Designing a minibinder against chemotaxis protein CheX

A glutamate juts from a helix of CheX, a chemotaxis protein from Planctomycetota, placing a negative charge just one turn from an oily isoleucine. It marks the site where a 73-residue minibinder is modelled to sit. Every structure and binding effect described here is computed, not measured.

Target sequence: MCPNPLPTLSTVEKMMHCLLGDQVAAKTSAPGPDLTKPHVVASYVNDANEVQRILVCDLGLANSMGAAMSMIPASVANDATKAGIVAQNIESNLGEVLNICVNLFTEDSTDRLTYSNLKICSPKDPAPAVKQSVKFALDIPRYTGGSLLAGSV

Starting binder sequence: RVFYVKKKGKTKEVSMRQIDRFDPGSQKYHRLLMLFEAIEKTYEEVQKNPDDEFLKRVLNQLKESFVRILEEQ

Predicted starting complex, target first:
């Protein structure tokens, strides 16, 4: 049985081109999102409702992705990041982006996964028990962008 | 432009006409519009790379999300 893969850089870039435009650039990144600051965790579950994969976005990336989907001004995204929140008018967009991102973990032969939720986490929240991970930095023109971690749990 | 997706054997329309049935000030309208624009963008990528199965899966899931949102009460 084929487990759900972690995404390659190429796959992450293709996803972001589909959602945000072909000017988005991705590169591998050693540090990943800074979990000592507010961040977003998206969870992907199997048919038994057990979390199998997560995405972790620093808050700058989360607000940038949601804003870029509908061309919400970068200042709105940046103010939300400074305030430690996902902006209310961005959160719905971000949820749909993260929903589609399940495709980062699935191929024709892999087990089915479903996007479960997003959670805005603080340093006080327990760190995810990640077994394996890959980390990326995303550059979203006109927006701050940020760091992404894709992990198995 | 008009797109189609199959859901449980039925063909469902993905289009601006479907979006225009809703109040432009509503959250539903804006969510549908965001998805439609992503569908258009992804369709263009599929046309450039017609053998890419990943892009086809993404396109199909975007269409399914559109229909799901369209059909929510």
């Amino acid at each position: 049985m084929c487990p759900n893969p972690l995404p390659t850089l190429s796959t992450v870039e293709k996803m972001m081109h589909c959602l945000l435009g072909d000017q988005v650039a991705a590169k591998t990144s050693a540090p990943g999102p800074d979990l000592t600051k507010p961040h977003v965790v998206a969870s992907y579950v199997n048919d038994a409702n057990e979390v199998q994969r997560i995405l972790v976005c620093d808050l700058g990336l989360a607000n940038s992705m949601g804003a870029a989907m509908s061309m919400i001004p970068a200042s709105v995204a940046n103010d939300a990041t400074k305030a430690g929140i996902v902006a209310q008018n961005i959160e719905s967009n971000l949820g749909e982006v993260l929903n589609i991102c399940v495709n980062l973990f699935t191929e024709d032969s892999t087990d089915r996964l479903t996007y479960s939720n997003l959670k805005i986490c603080s340093p006080k929240d327990p760190a995810p028990a990640v077994k394996q991970s890959v980390k990326f930095a995303l550059d979203i023109p006109r927006y701050t962008g940020g760091s992404l971690l894709a992990g198995s749990v | 432009r008009v797109f189609y997706v199959k859901k449980k054997g039925k063909t469902k329309e993905v289009s601006m006409r479907q979006i225009d049935r809703f109040d432009p000030g509503s959250q539903k309208y804006h969510r549908l519009l965001m998805l439609f624009e992503a569908i258009e963008k992804t369709y263009e990528e599929v046309q450039k790379n017609p053998d890419d199965e990943f892009l086809k899966r993404v396109l199909n899931q975007l269409k399914e999300s559109f229909v799901r949102i369209l059909e929510e009460q």

That glutamate is the target's Glu96, which meets binder Met34 and Leu35 from helix 2 and Arg68 from helix 3. Elsewhere on helix 3, Phe54 and Val58 lie against target Met15 and Asn103. Each variant is built on the current lead, the best design so far, and compared with it, beginning with the starting binder. All mutations are in the binder.

Is Q27H/S65I a gain-of-affinity change?

Prediction: No, it reduces affinity. On helix 3, Ser65 hydrogen-bonds to target Asn99, whereas isoleucine has no hydroxyl and presses against target Glu96 and Ile100. On helix 2, position 27 goes from grazing target Ser92 to bonding with Ser70. A branched, oily group beside a carboxylate may be the problem, though the mutations are not tested separately.

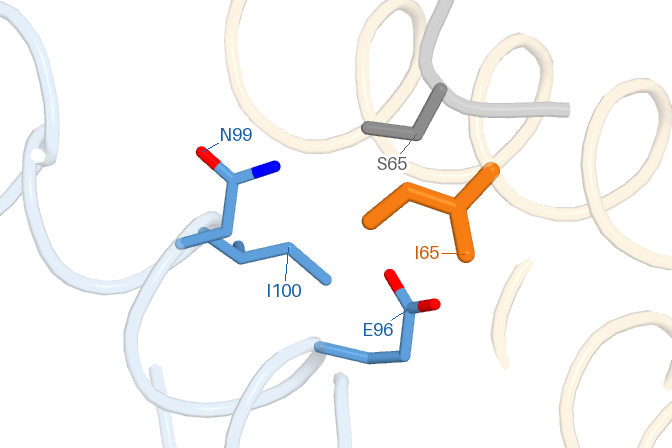
S65I beside target Glu96, Asn99 and Ile100, with the old side chain gray, the new one orange and target residues blue. These views use one predicted model apiece and draw its polar contacts as dashes; some don't hold up in repeat predictions, and the text doesn't count them.

What does L35E/K48R/Q61R do to target engagement?

Prediction: Probably weaker engagement. Glu35 keeps the leucine's place against target Glu96 but brings like charges together. On helix 3, Arg61 rests on target Ile100 and Val102 without the glutamine's hydrogen bond to Asn103. Either change could be costly, while position 48 makes no lasting contact before or after.

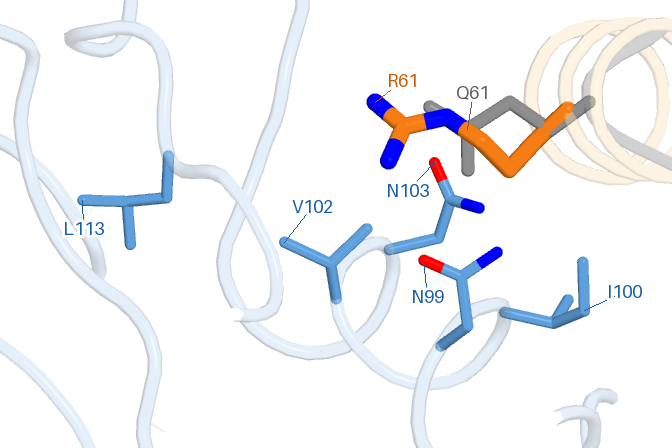
Q61R near target Ile100, Val102 and Asn103.

Is R57E/S65R an upgrade over the current lead for binding?

Prediction: No, it's a downgrade. Arg57 on helix 3 pairs with target Asp108 and bonds to the backbone of Thr106, and glutamate does neither. Arg65 trades the serine's bond to target Asn99 for a salt bridge with Glu96, but binder Arg68 loses its own bridge there. The new pairing may merely replace an old one.

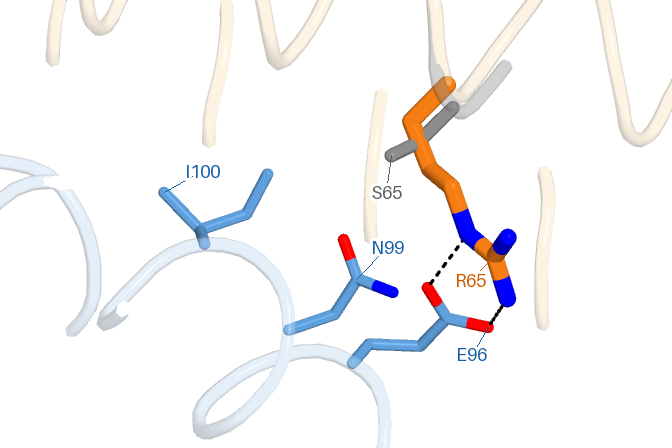
S65R with target Glu96, Asn99 and Ile100.

Is K48R a gain-of-affinity substitution?

Prediction: No, affinity is essentially unchanged. Neither lysine nor arginine holds on to the target from this spot on helix 2, and the charge stays the same. Some contacts shift elsewhere, with no apparent net effect.

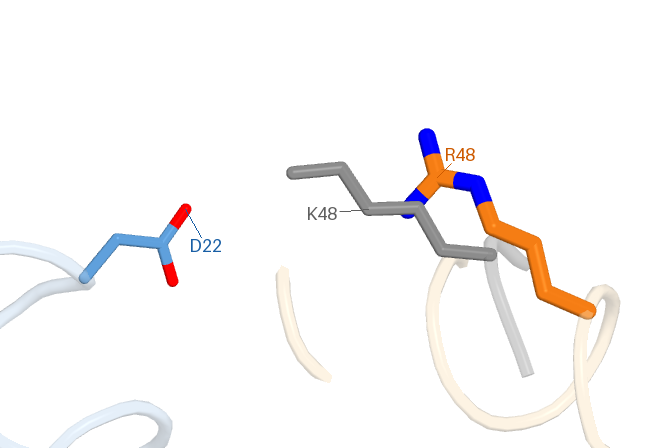
K48R shown with target Asp22.

What is the consequence of Q27I for target engagement?

Prediction: Probably no change. Gln27 only brushes target Ser92, and isoleucine finds no regular partner. There seems to be little to lose by removing the amide at this edge of the interface.

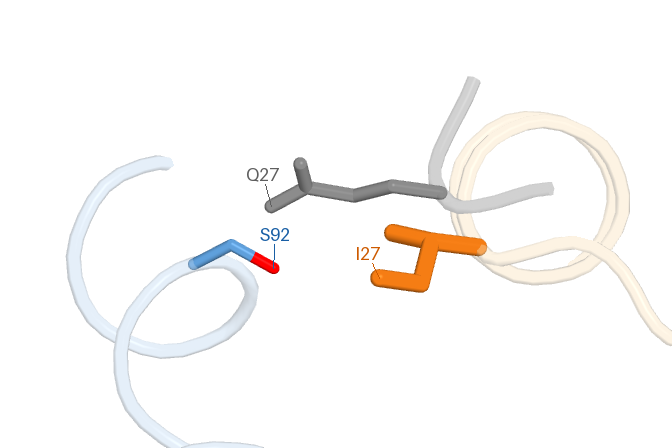
Q27I shown with target Ser92.

Does Q27E upgrade the current lead's binding?

Prediction: No, it's a sideways move. Glutamate skims target Ser92 just as glutamine does. A charge this loosely engaged probably stays surrounded by water, where it neither helps nor hinders.

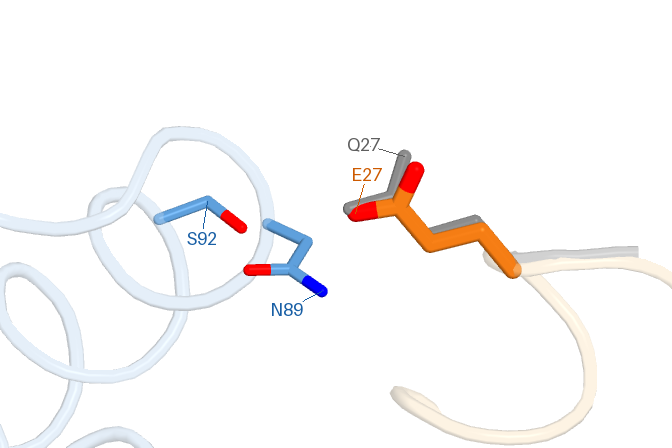
Q27E near target Asn89 and Ser92, with the old binder laid onto the new pose.

Does K48F/L55A bring a gain in affinity?

Prediction: No, affinity falls. Position 48 remains unengaged, and shortening Leu55 on helix 3 removes a faint touch on target Cys18. Binder Thr42 also leaves that cysteine. The leucine may support the binder's own helix packing, or an exposed phenylalanine may be unfavorable, but the direct contacts explain little.

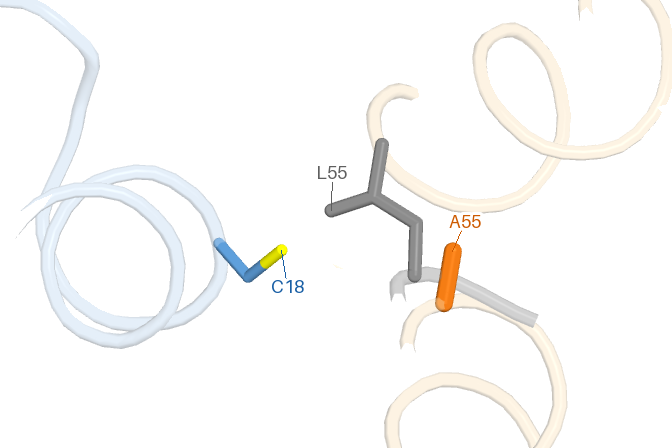
L55A shown with target Cys18.

How does F54S/Q61L affect target engagement?

Prediction: Probably much weaker engagement. The Phe54 ring nestles among target Thr11, Lys14, Met15 and Asn103, while the small serine leaves that patch and touches Glu107. Leu61 stays on target Ile100 but cannot make the glutamine's hydrogen bond to Asn103. The lost aromatic packing and the lost bond may both contribute.

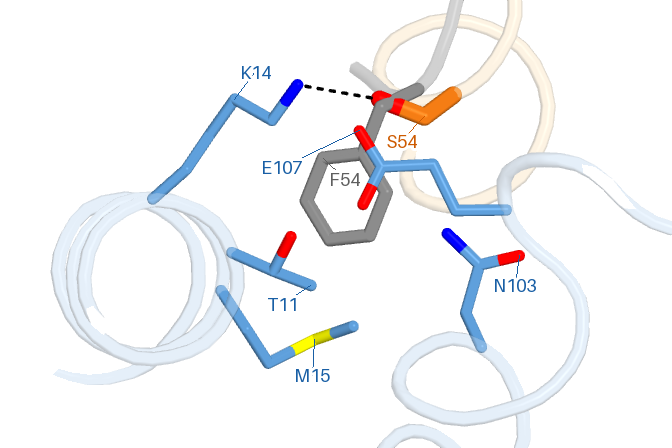
F54S among target Thr11, Lys14, Met15, Asn103 and Glu107.

Is F54K/I69L an upgrade for binding?

Prediction: No, it's a downgrade. Lys54 still touches target Asn103 and adds a salt bridge to Glu107, but gives up Thr11, Lys14 and Met15. Late in helix 3, I69L removes only a glancing contact with target Glu96. A surface ion pair seems a poor substitute for a well-seated ring.

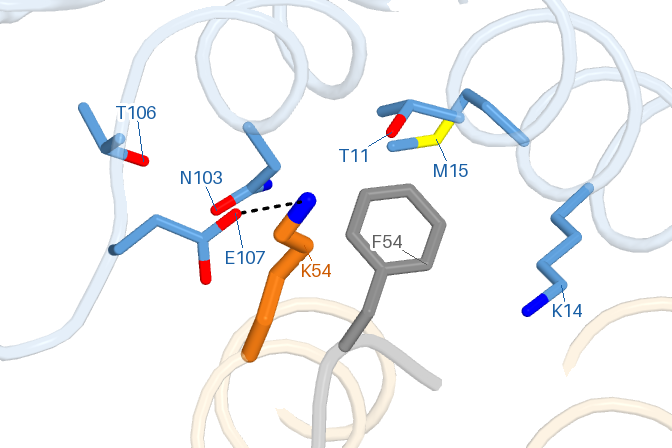
F54K among target Thr11, Lys14, Met15, Asn103 and Glu107.

Is Q27H/R31P a gain-of-affinity change?

Prediction: Yes, affinity improves, and this variant becomes the current lead. Early in helix 2, Arg31's hydrogen bond to target Ser92 gives way to proline packing against Ser70 and Asn93, while His27 has no stable partner. Binder His30 and Met34 now reach target Met71, and binder Leu35 reaches target Met69. The helix may settle better against these methionines, although similar shifts occur in variants that do not improve.

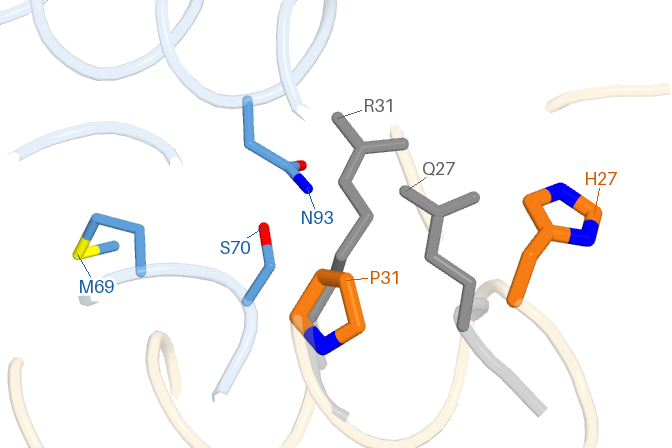
Q27H/R31P near target Met69, Ser70 and Asn93, with the old binder laid onto the new pose.

What does P31L do to target engagement?

Prediction: Probably no change, so proline stays. Leucine lies against target Ser92 and Glu96 in place of Ser70 and Asn93. Binder Met34 returns to target Asn93 and Glu96 as the newly gained methionine contacts disappear. Helix 2 appears to have two comparable ways of sitting here.

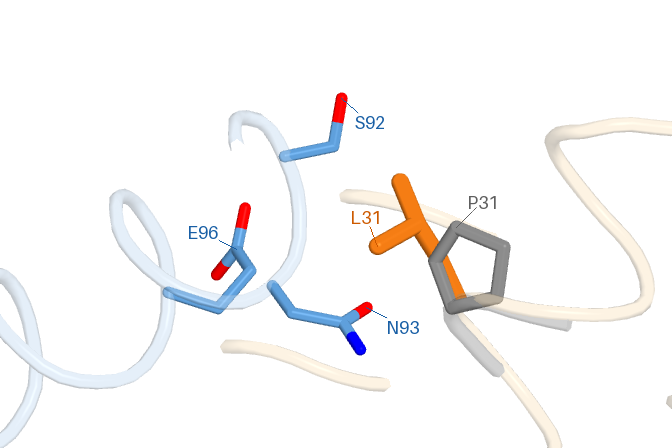
P31L near target Ser92, Asn93 and Glu96, with the old binder laid onto the new pose.

Is A38K an upgrade over the current lead for binding?

Prediction: Yes, it's an upgrade, and it is carried forward. Ala38, midway along helix 2, scarcely reaches target Cys18 and Leu19. Lysine spans the gap, lying along target Leu19 and Met69 and hydrogen-bonding to the backbone of both. As the only mutation, it earns the credit. Its hydrocarbon stem probably suits the nonpolar side chains while its amino tip satisfies the carbonyl oxygens.

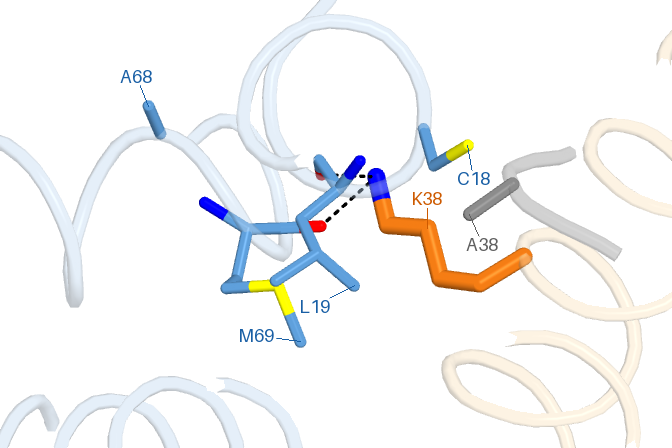
A38K among target Cys18, Leu19, Ala68 and Met69.

Does T42G/R57L bring a gain in affinity?

Prediction: No, affinity drops sharply. Glycine removes Thr42's packing against target Cys18, and its flexibility may loosen helix 2. Leu57 touches target Asn103 but gives up the arginine's contact with Glu107 and salt bridge to Asp108. Both helices lose contacts, and this variant alone cannot divide the cost between them.

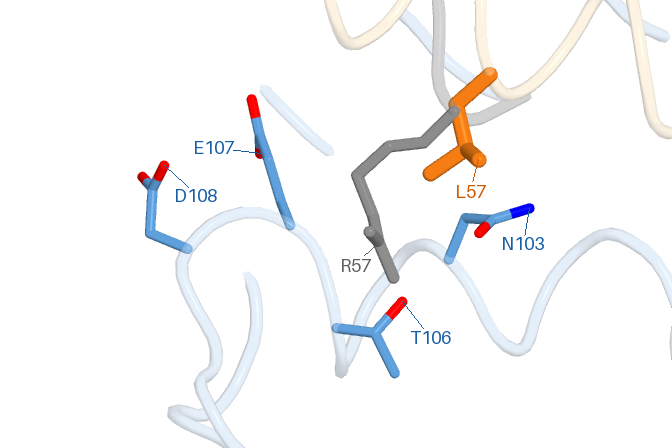
R57L near target Asn103, Thr106, Glu107 and Asp108.

What is the consequence of P31L/K48A/Q61T for target engagement?

Prediction: Probably stronger engagement, and all three mutations join the current lead. Gln61 by now only rests on target Ile100, whereas threonine keeps that contact and restores a hydrogen bond to Asn103. Leu31 meets target Ser92, where the proline had drifted out of contact, and position 48 remains free. Threonine's methyl and hydroxyl seem well matched to this mixed surface, but its share of the gain is not isolated.

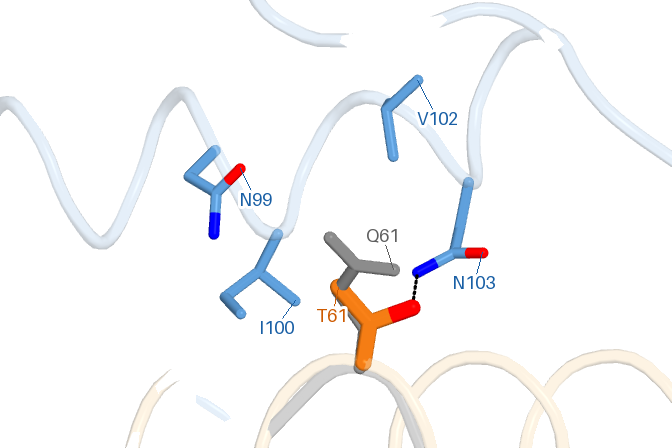
Q61T beside target Asn99, Ile100, Val102 and Asn103.

Does L31F/L62T upgrade the current lead's binding?

Prediction: No, it's a sideways move. Phe31 spreads from target Ser92 onto Asn93 and Glu96, but binder His27 loses a bond to that serine and binder Met34 leaves that glutamate. On helix 3, Thr62 touches target Ile100 as leucine does. The gains and losses may simply cancel.

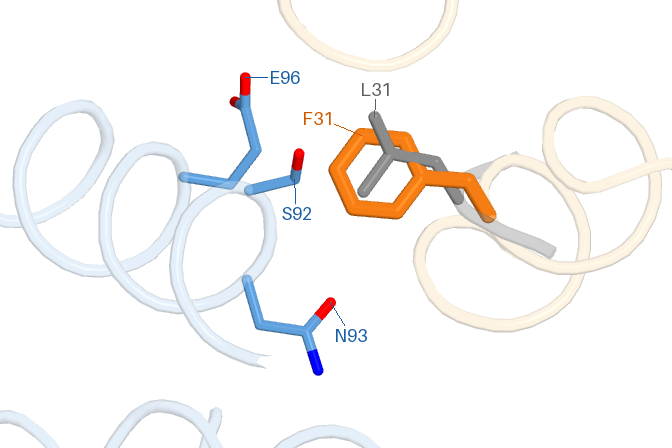
L31F beside target Ser92, Asn93 and Glu96.

Is S65M a gain-of-affinity substitution?

Prediction: No, it greatly reduces affinity. In the current lead, Ser65 hydrogen-bonds to target Glu96. Methionine covers target Glu96, Asn99 and Ile100 without replacing that bond, and binder Leu35 loses contact with the glutamate. Touching more surface need not help: the longer side chain probably crowds a tight spot and screens polar groups from water.

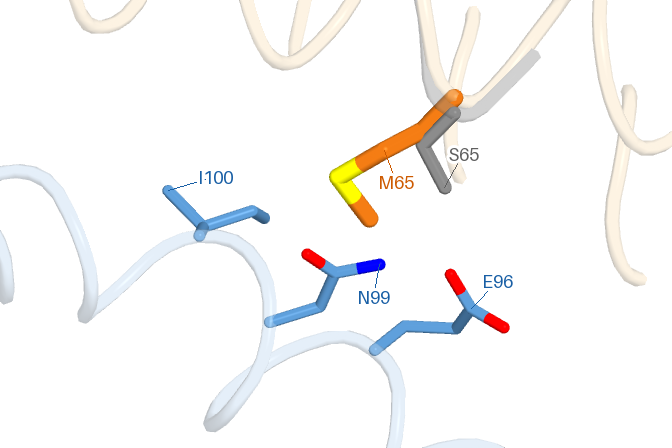
S65M beside target Glu96, Asn99 and Ile100.

How does E53K/I69H affect target engagement?

Prediction: Probably no change. At the start of helix 3, Lys53 turns a like-charge encounter with target Asp108 into a salt bridge. His69 hydrogen-bonds to target Glu96, which isoleucine hardly reaches. Both look helpful, so the contacts do not explain the result, though exposed polar pairs often gain little because water competes for them.

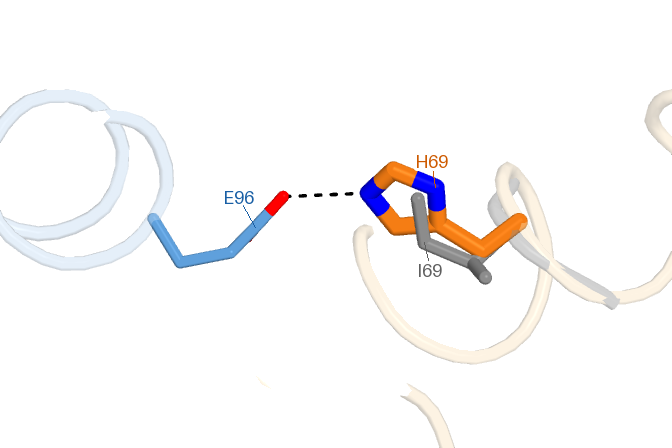
I69H shown with target Glu96.

Is I19L/M34A/T42V an upgrade for binding?

Prediction: No, it comes out about level. Binder position 19, on helix 1, stays clear of the target. Ala34 touches target Ser70 in place of Met69, Asn93 and Glu96, which binder Leu31 and Leu35 take over, perhaps compensating. Val42 has much the same shape as threonine and still sits on target Cys18, suggesting that the hydroxyl is dispensable.

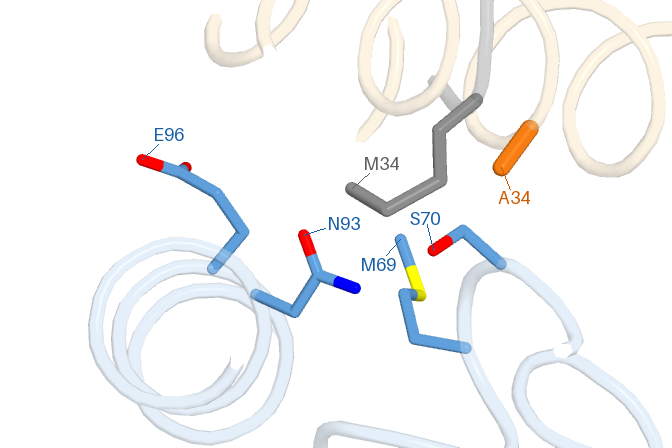
M34A near target Met69, Ser70, Asn93 and Glu96.

Is R57N a gain-of-affinity substitution?

Prediction: No, affinity stays about the same. Asparagine merely grazes target Asn103, abandoning the arginine's contacts with Thr106, Glu107 and Asp108, while binder Phe54 picks up target Glu107. Those loop contacts therefore seem optional. This casts suspicion on S65R and T42G in the earlier paired variants, although glutamate or leucine at position 57 could carry a cost of its own.

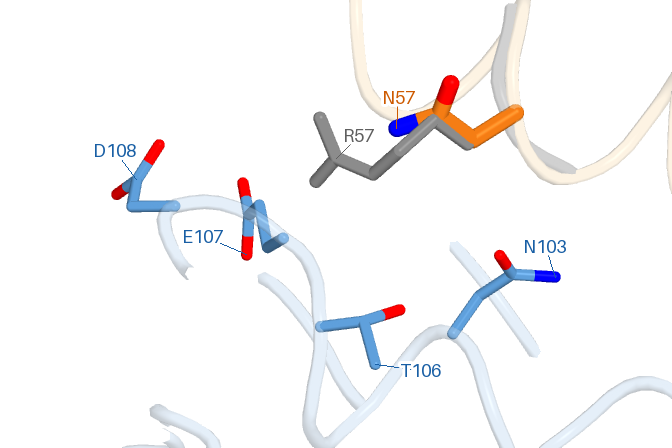
R57N near target Asn103, Thr106, Glu107 and Asp108.

The best design overall carries Q27H/R31L/A38K/K48A/Q61T relative to the start. It is predicted to bind far better than the starting binder, and its interface is modelled with confidence.

Final binder sequence: RVFYVKKKGKTKEVSMRQIDRFDPGSHKYHLLLMLFEKIEKTYEEVQANPDDEFLKRVLNTLKESFVRILEEQ

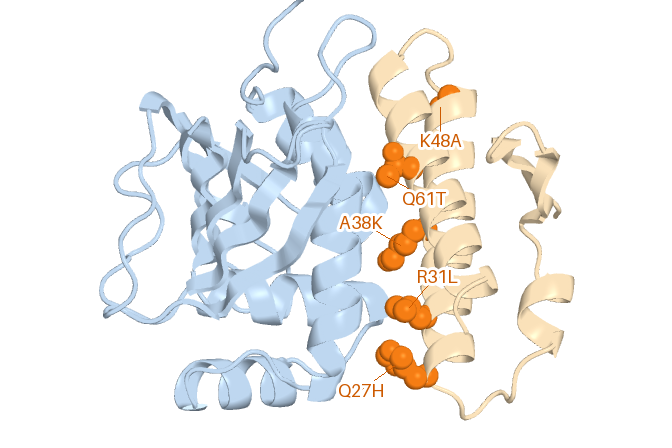
The final complex, with the target pale blue, the binder pale orange and the side chains that differ from the start as orange spheres.

On binder helix 2, the predictions favor lysine at position 38, long enough to lie along target Leu19 and Met69 and able to bond to their backbone. It is the only gain traced to a single mutation. Position 42 suits a compact branched residue, threonine or valine, against target Cys18. Position 31 accepts proline, leucine or phenylalanine, and positions 27 and 48 show little preference when changed alone.

On helix 3, they favor an aromatic ring at position 54 for the patch around target Met15, and a residue such as threonine at 61 that both touches target Ile100 and bonds to Asn103. Binder Val58 and Leu62 supply neighboring packing. Beside target Glu96, the preferred arrangement is a small, polar serine at 65, with binder Arg68 supplying the opposite charge.

The predictions argue most clearly against bulk at position 65. With less certainty, because the mutations come in combinations, they also discourage removing the ring at 54, placing an acid at 35 next to target Glu96, and cutting back to glycine at 42 or alanine at 55. Salt bridges to the target's Glu107 and Asp108 loop appear to offer little, so the modelled interface is better served by close packing and well-placed hydrogen bonds than by extra charge pairs at its rim.